Designing a nanobody against a YtkA-like domain

The target is a YtkA-like domain-containing protein from Chloroflexota.

Target sequence: MRNLLIIILLLTLVGCRESAQPTPTRAPDAPRLILEVDPDPPAVGEAALLITLTAPDGQPIDGAQITVRGDMNHAGMQPVMGLSAGSESGVYRVPFRWTMGGDWIITVTASLPDGAQIVETFDLSVES

Starting nanobody, numbered sequentially along the chain: EVQLVESGGGLVQAGGSLRLSCVASGITVSDSLLAWYRQPPGNERDWVATIDDDTLSYADSVKGRFTVSRDNAKNTLYLQMNSLEPEDTATYYCWDVWNNIWGQGTLVTVSS

In silico complex, binder last:
């Protein structure tokens, strides 16, 4: 089951669903970056990260380069990298793999066509 | 250990063709996320193409001219480059993305 939650607006009657959203460190006029994982919840093995990139006006942003760095705070573990395979309507698929269960820090870097760069971090737990 | 060795670079006239090879050991190319990057002289590495299973992606600047393929029996990734332009001059690298292992690169020079 995907843990995709859309933030707020007309569907807030039941209460908020959790989503892998960026921390509130972005500027008000900065593009928005949302992370989803598949499988959800994440478990050791092959996976996909879905990155949705939107302009402040709601328009999708295509043409970015997405790289991902996954770190665990664990001695001897090497980071796992990810790279986008392309995008459609602002959605970037990043093939990934979870090498170990535990707490991960996911750093997503989006290099935009205009030369701007967005960096967002996400904390998530991966099941063994 | 994972090792990637690129070859096939050289000097070619504009409009010409080259095929680059990336021979892998320590991984199976069919079970890997692999990419081609290039670094033009004095510039940063730029993404060229990615292969994941049977899904291929290309940078806009090379679409229609470059083709990625692999030979599983030889554990080798290829980049076929056609209709080469002087702006394609760069050192070309293959990258084992998940393991963050790069090859040493192979130089391609396209003369006008």
């Amino acid at each position: 089951m995907r843990n995709l939650l859309i933030i707020i607006l007309l569907l807030t009657l039941v209460g908020c669903r959790e989503s892998a959203q960026p921390t509130p460190t972005r500027a008000p006029d900065a593009p928005r970056l949302i992370l989803e994982v598949d499988p959800d919840p994440p478990a050791v093995g092959e996976a996909a990260l879905l990155i949705t990139l939107t302009a402040p006006d709601g328009q999708p942003i295509d043409g970015a380069q997405i790289t991902v760095r996954g770190d665990m705070n664990h001695a001897g573990m090497q980071p796992v990298m990810g790279l986008s395979a392309g995008s459609e309507s602002g959605v970037y698929r990043v093939p990934f793999r979870w090498t170990m269960g535990g707490d991960w820090i996911i750093t997503v870097t989006a290099s935009l066509p205009d030369g701007a760069q967005i960096v967002e971090t996400f904390d998530l737990s991966v099941e063994s | 250990e994972v090792q990637l060795v690129e070859s096939g670079g050289g000097l070619v006239q504009a409009g010409g063709s080259l095929r680059l090879s990336c021979v892998a050991s320590g991984i199976t190319v069919s079970d890997s996320l692999l990419a081609w990057y290039r670094q033009p002289p004095g510039n940063e590495r730029d993404w060229v193409a990615t292969i994941d299973d049977d899904t291929l992606s290309y940078a806009d600047s090379v679409k229609g001219r470059f083709t990625v393929s692999r030979d599983n029996a030889k554990n080798t990734l290829y980049l076929q480059m056609n209709s080469l332009e002087p702006e394609d001059t760069a050192t070309y690298y293959c990258w084992d993305v998940w393991n963050n292992i790069w090859g040493q690169g192979t130089l391609v020079t396209v003369s006008s």

All structures and binding outcomes here are computed predictions, not experimental measurements.

1. With the starting nanobody as the reference, what does N to F at position 100, in CDR3, do? Result: Predicted binding is much weaker. Binder N100 rests against target M81, whereas the variant has no reliable placement. Phenylalanine often suits a methionine neighbor, but its ring may be too bulky here.

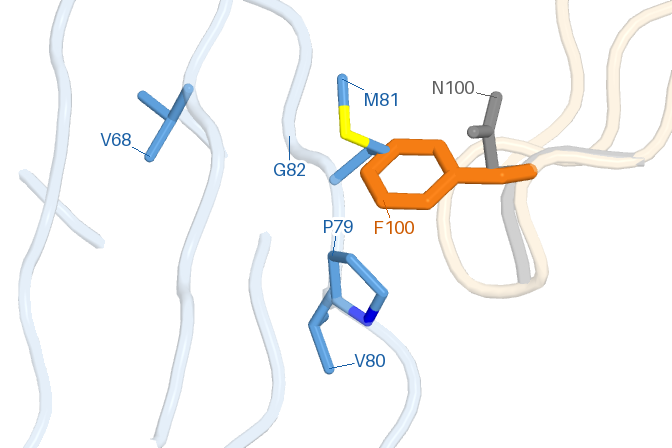
N to F at position 100, overlaid on the reference pose, with the old side chain gray, the new one orange and target residues including V80, M81 and G82 blue. The close-ups each come from a single predicted structure, whose polar contacts are dashed; the description keeps to bonds found in a majority of the models.

2. What if we combine S to D at position 32, S to F at position 57 and V to A at position 97, one in each CDR? Result: The calculation strongly disfavors this design. In the reference, binder S32 makes no consistent contact, S57 hydrogen-bonds to the backbone of target A85, and V97 lies against target M81, G82 and L83. The new pose is uncertain, and no single substitution can be blamed.

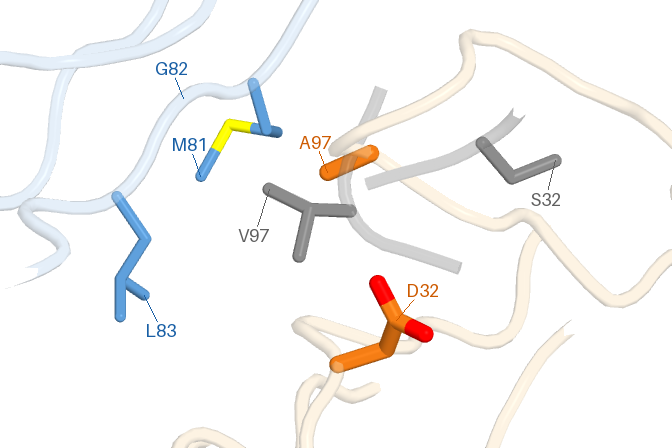
V to A at position 97 and S to D at position 32, with target M81, G82 and L83.

3. How does L to F at position 33, in CDR1, fare? Result: This is a better predicted binder and becomes the reference. Leucine touches target P95, while phenylalanine reaches both P95 and L83. Binder V97 loses its own contact with L83, but spanning two nonpolar side chains with one ring plausibly outweighs that.

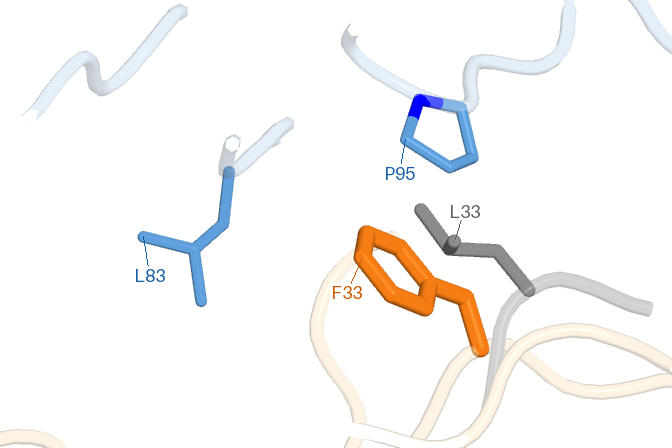
L to F at position 33, with target L83 and P95.

4. What about F to W at position 33? Result: The predicted loss is large. The reference's F33 sits against target L83 and P95, but the tryptophan design cannot be placed with confidence. A space that accepts leucine or phenylalanine may be too tight for a double ring.

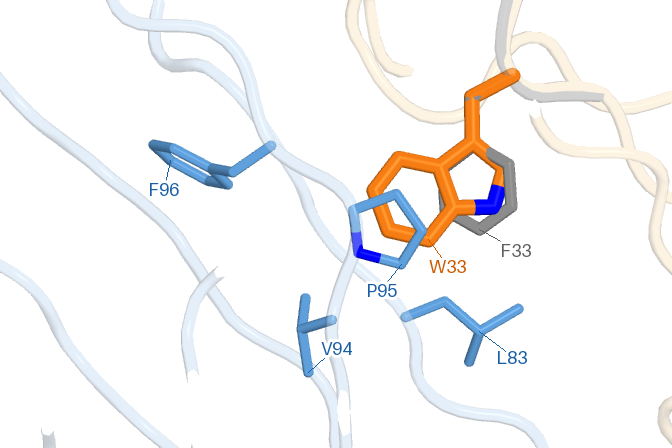
F to W at position 33, overlaid on the reference pose near target L83, V94, P95 and F96.

5. What follows from F to L at position 33, W to R at position 95 and V to I at position 97? Result: The design is a far poorer predicted binder, with no dependable pose. Binder F33 and the CDR3 residues W95 and V97 together cover target M81, G82, L83 and P95. Arginine's charge may suit this nonpolar patch badly, though its effect is not isolated.

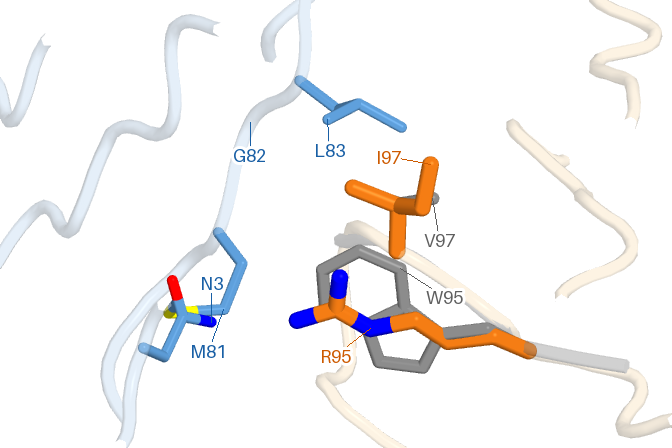
V to I at position 97 and W to R at position 95, overlaid on the reference pose near target M81, G82 and L83.

6. Suppose we make T to G at position 50, D to G at position 52 and N to R at position 99? Result: Predicted binding weakens sharply. In the reference's CDR2, T50 grazes target L83, and D52 touches target P95 and forms a salt bridge with target R93. Binder N99 just reaches target R97. The variant's placement is unresolved; glycines could loosen CDR2, and arginine could repel R97.

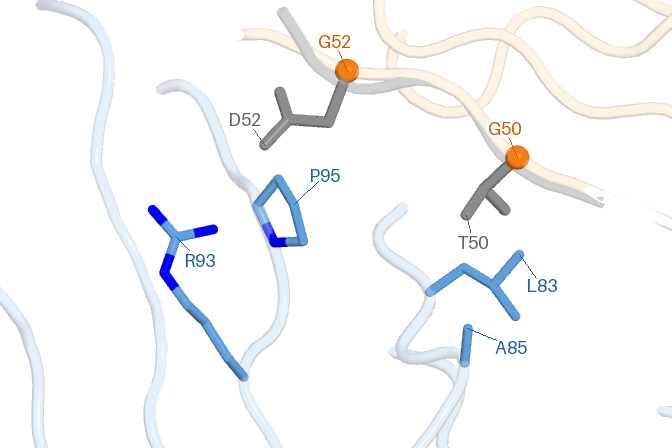
D to G at position 52 and T to G at position 50, overlaid on the reference pose near target L83, A85, R93 and P95.

7. What does V to A at position 97 do alone? Result: It is expected to hurt greatly. Binder V97 fits against target M81 and G82, and with alanine no trustworthy pose emerges. Valine's branched side chain probably fills space over the glycine that alanine leaves empty.

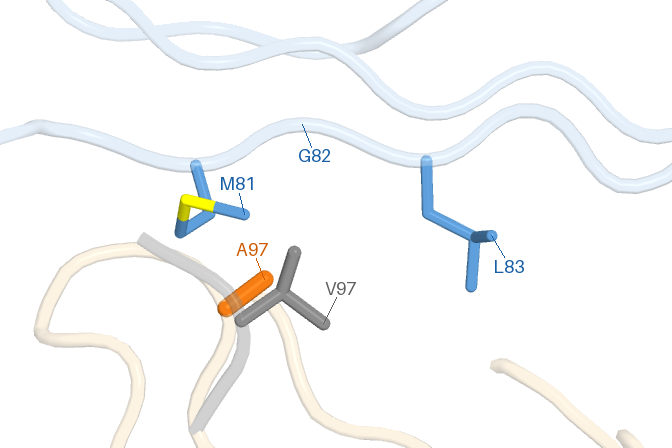
V to A at position 97, overlaid on the reference pose near target M81, G82 and L83.

8. And W to I at position 98, in CDR3? Result: The substitution is heavily disfavored by the calculation. Binder W98 contacts target E46, V80, P95, F96 and R97, hydrogen-bonds to the P95 backbone, and pairs backbone to backbone with target M81. The variant lacks a credible pose, presumably because isoleucine offers neither the broad ring nor its hydrogen-bond donor.

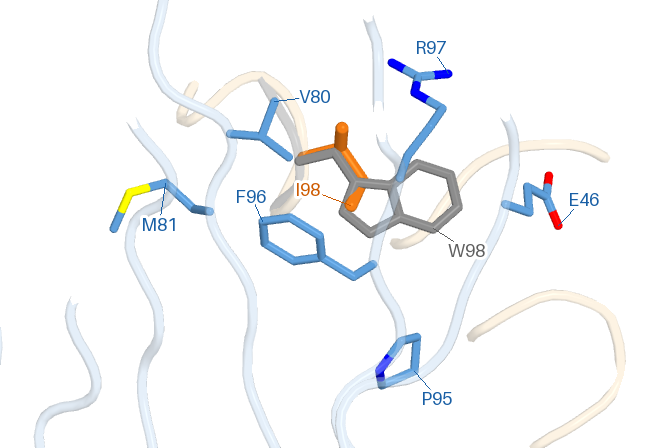
W to I at position 98, overlaid on the reference pose near target E46, V80, M81, P95, F96 and R97.

9. What comes of F to L at position 33, D to Y at position 52 and N to D at position 99? Result: Predicted binding is stronger, and all three substitutions pass into the new reference. Binder L33 keeps the contact with target P95 but gives up L83. Binder Y52 also stays against P95, without aspartate's salt bridge to target R93. Where binder N99 only brushes target R97, D99 forms a salt bridge, a plausible but unisolated source of the gain. Elsewhere, binder W47 trades target A85 for Q65, binder T50 gains A85, and binder V97 regains L83.

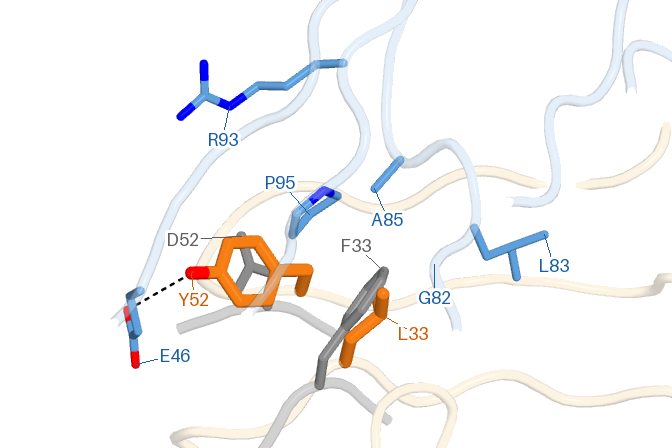
F to L at position 33 and D to Y at position 52, with target L83, A85, R93 and P95.

10. How do D to N at position 31, L to V at position 33 and W to R at position 95 work out? Result: Together they bring a large predicted loss. Binder position 31 loses its faint touch on target E46, while V33 and R95 only skim target P95 and M81, which their predecessors lie against. The pose shifts, and target A85 meets binder S57 in place of T50. Thinner nonpolar packing is a likely cause.

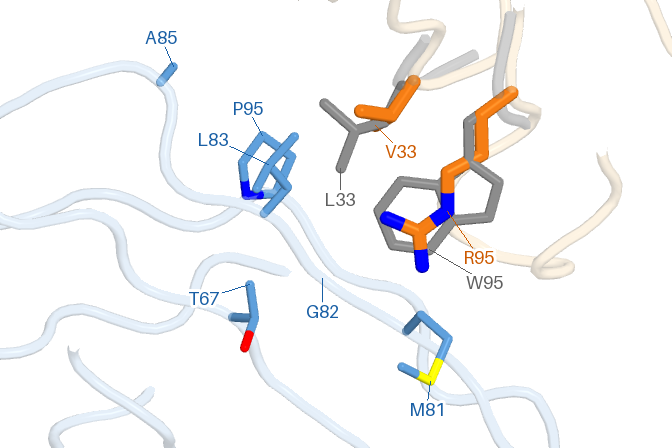
L to V at position 33 and W to R at position 95, with target M81, L83 and P95.

11. What if CDR2 takes T to K at position 50, Y to L at position 52 and S to D at position 57? Result: This is a much poorer predicted binder. Binder position 50 keeps target L83 but exchanges A85 for S84, position 52 still meets target P95, and position 57 goes from grazing target A85 and G86 to resting on A85. Binder L33 loses P95. That loss or the new charges may matter, but the contacts give no clear explanation.

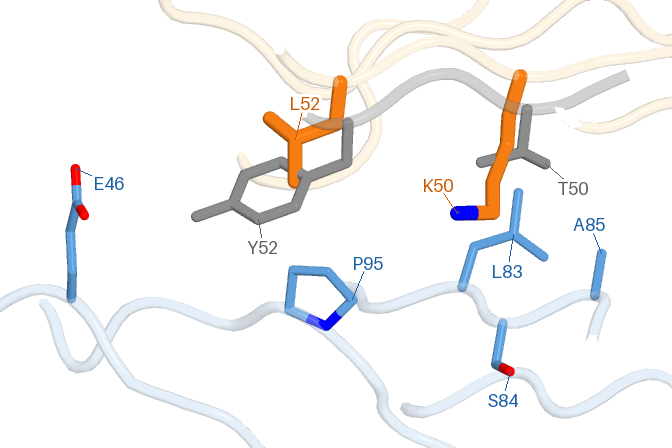
T to K at position 50 and Y to L at position 52, with target L83, S84, A85 and P95.

12. What is the effect of A to V at position 35, in CDR1? Result: Predicted binding is far weaker. Alanine scarcely reaches target L83, whereas valine presses against it. Binder T50 loses its L83 contact, and binder S57 gains a hydrogen bond to the target A85 backbone. Valine may crowd the packing around L83, so an added contact need not be a benefit.

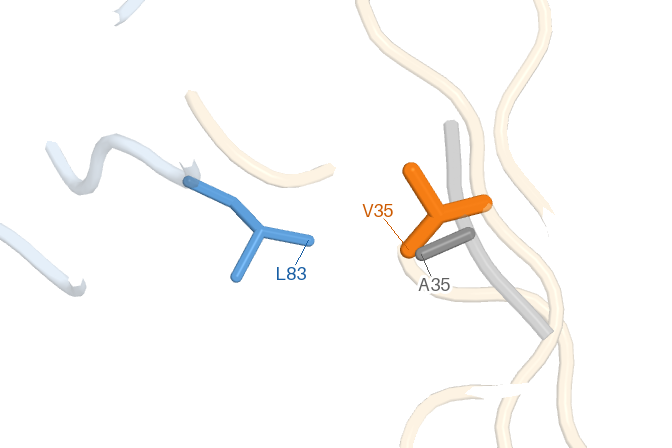
A to V at position 35, with target L83.

13. How does W to I at position 98 behave in the current reference? Result: Again the calculation strongly disfavors it. Tryptophan's broad packing and its hydrogen bonds to target M81 and P95 disappear. The nanobody adopts a different pose, with I98 just grazing target Q117, which suggests that W98 anchors the reference's orientation.

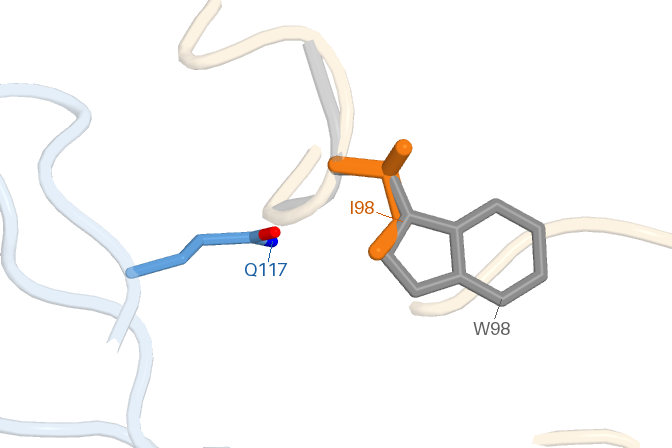
W to I at position 98 near target Q117, with the old binder overlaid on the new pose.

14. What happens with L to M at position 33, Y to P at position 52 and S to I at position 57? Result: The combination is expected to hurt badly. Binder L33 and Y52 both lean on target P95, and S57 lightly touches target A85 and G86. The variant has no reliable pose to compare; proline might distort CDR2, but that is conjecture.

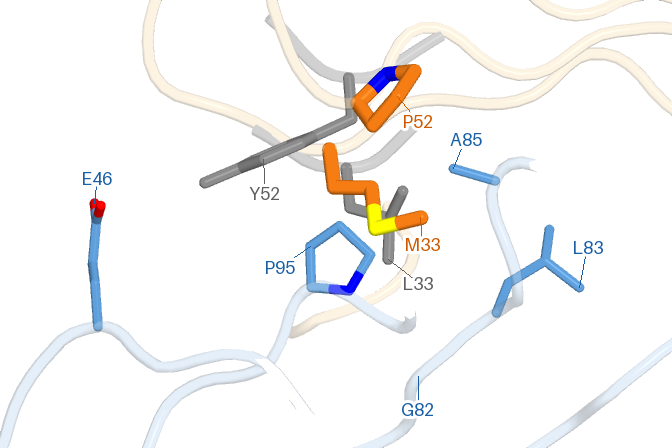
L to M at position 33 and Y to P at position 52, with target L83, A85 and P95.

15. Where do L to I at position 33, S to G at position 57 and D to N at position 99 lead? Result: They lead to a large predicted loss. Binder I33 adds target L83 to leucine's P95 contact, and G57 keeps only a faint touch on target A85. Neutral N99 gives up the salt bridge to target R97 and finds no steady partner. The missing charge is a reasonable suspect, though the other substitutions may contribute.

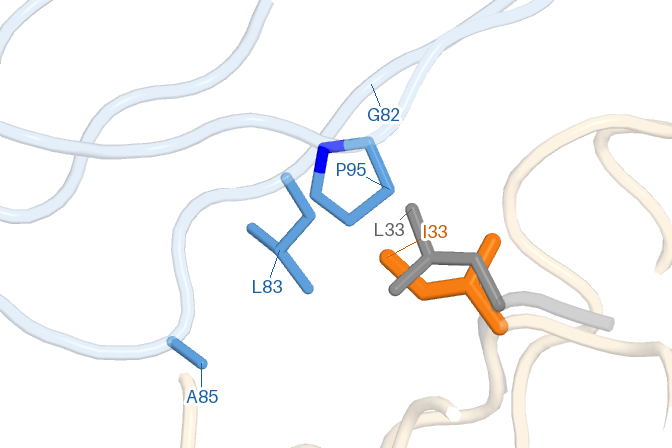
L to I at position 33, with target G82, L83, A85 and P95.

16. What about L to S at position 33, W to I at position 95 and W to H at position 98? Result: Predicted binding falls steeply. In the reference, L33 covers target P95, W95 covers target M81, and W98 engages both. The variant cannot be positioned reliably, perhaps because three smaller side chains offer too little nonpolar surface.

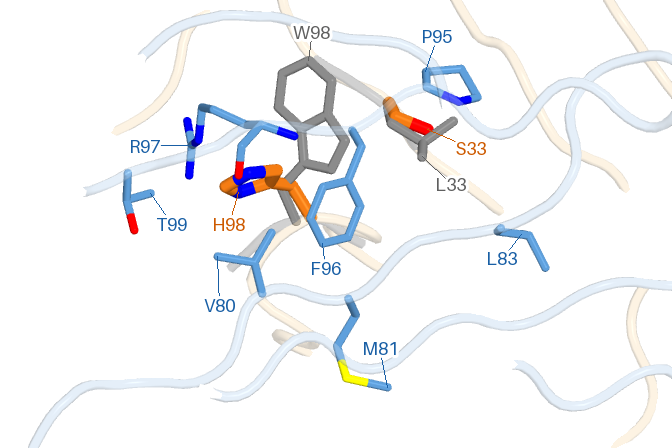
W to H at position 98 and L to S at position 33, overlaid on the reference pose near target M81, L83, P95 and F96.

17. How does a design with L to M at position 33, V to A at position 97 and D to N at position 99 compare? Result: It is a far poorer predicted binder, and its pose is uncertain. The replaced residues supply packing on target P95, packing along target M81 to L83, and the salt bridge to target R97. Design 7 suggests that the alanine alone could be enough to cause the loss.

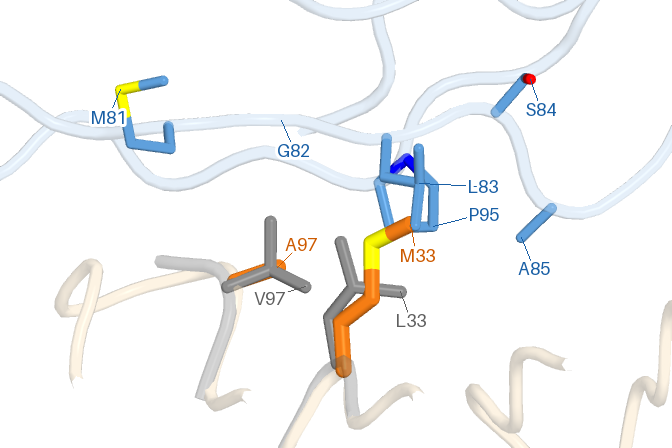
L to M at position 33 and V to A at position 97, with target M81, G82, L83 and P95.

The best overall is design 9, a far better predicted binder than the start, with a confidently modelled interface. Its net changes are D to Y at position 52 and N to D at position 99.

Final sequence: EVQLVESGGGLVQAGGSLRLSCVASGITVSDSLLAWYRQPPGNERDWVATIYDDTLSYADSVKGRFTVSRDNAKNTLYLQMNSLEPEDTATYYCWDVWDNIWGQGTLVTVSS

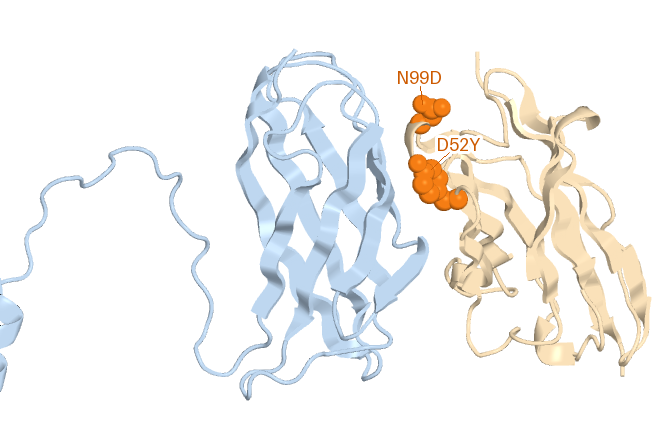
The whole final complex, with the target pale blue, the binder pale orange and side chains that differ from the start as orange spheres.

What does this target want from a binder? The predictions favor closely fitted nonpolar cover over its strand residues M81, G82, L83 and P95, with CDR3 doing much of the work. The clearest evidence is for tryptophan at binder position 98 and valine at 97. Binder W95 and N100 lie against target M81, T50 against target L83 and A85, and framework W47 against target Q65. Tyrosine at 52 beside target P95 and aspartate at 99 opposite target R97 are favored as a set with leucine at 33, although phenylalanine is preferred at 33 in the starting background.

The predictions disfavor shrinking binder position 97 or 98, or adding bulk through tryptophan at 33, valine at 35 or phenylalanine at 100. Arginine at 95 and glycine or proline at the tested CDR2 positions also look worth avoiding, though that evidence comes only from combined substitutions.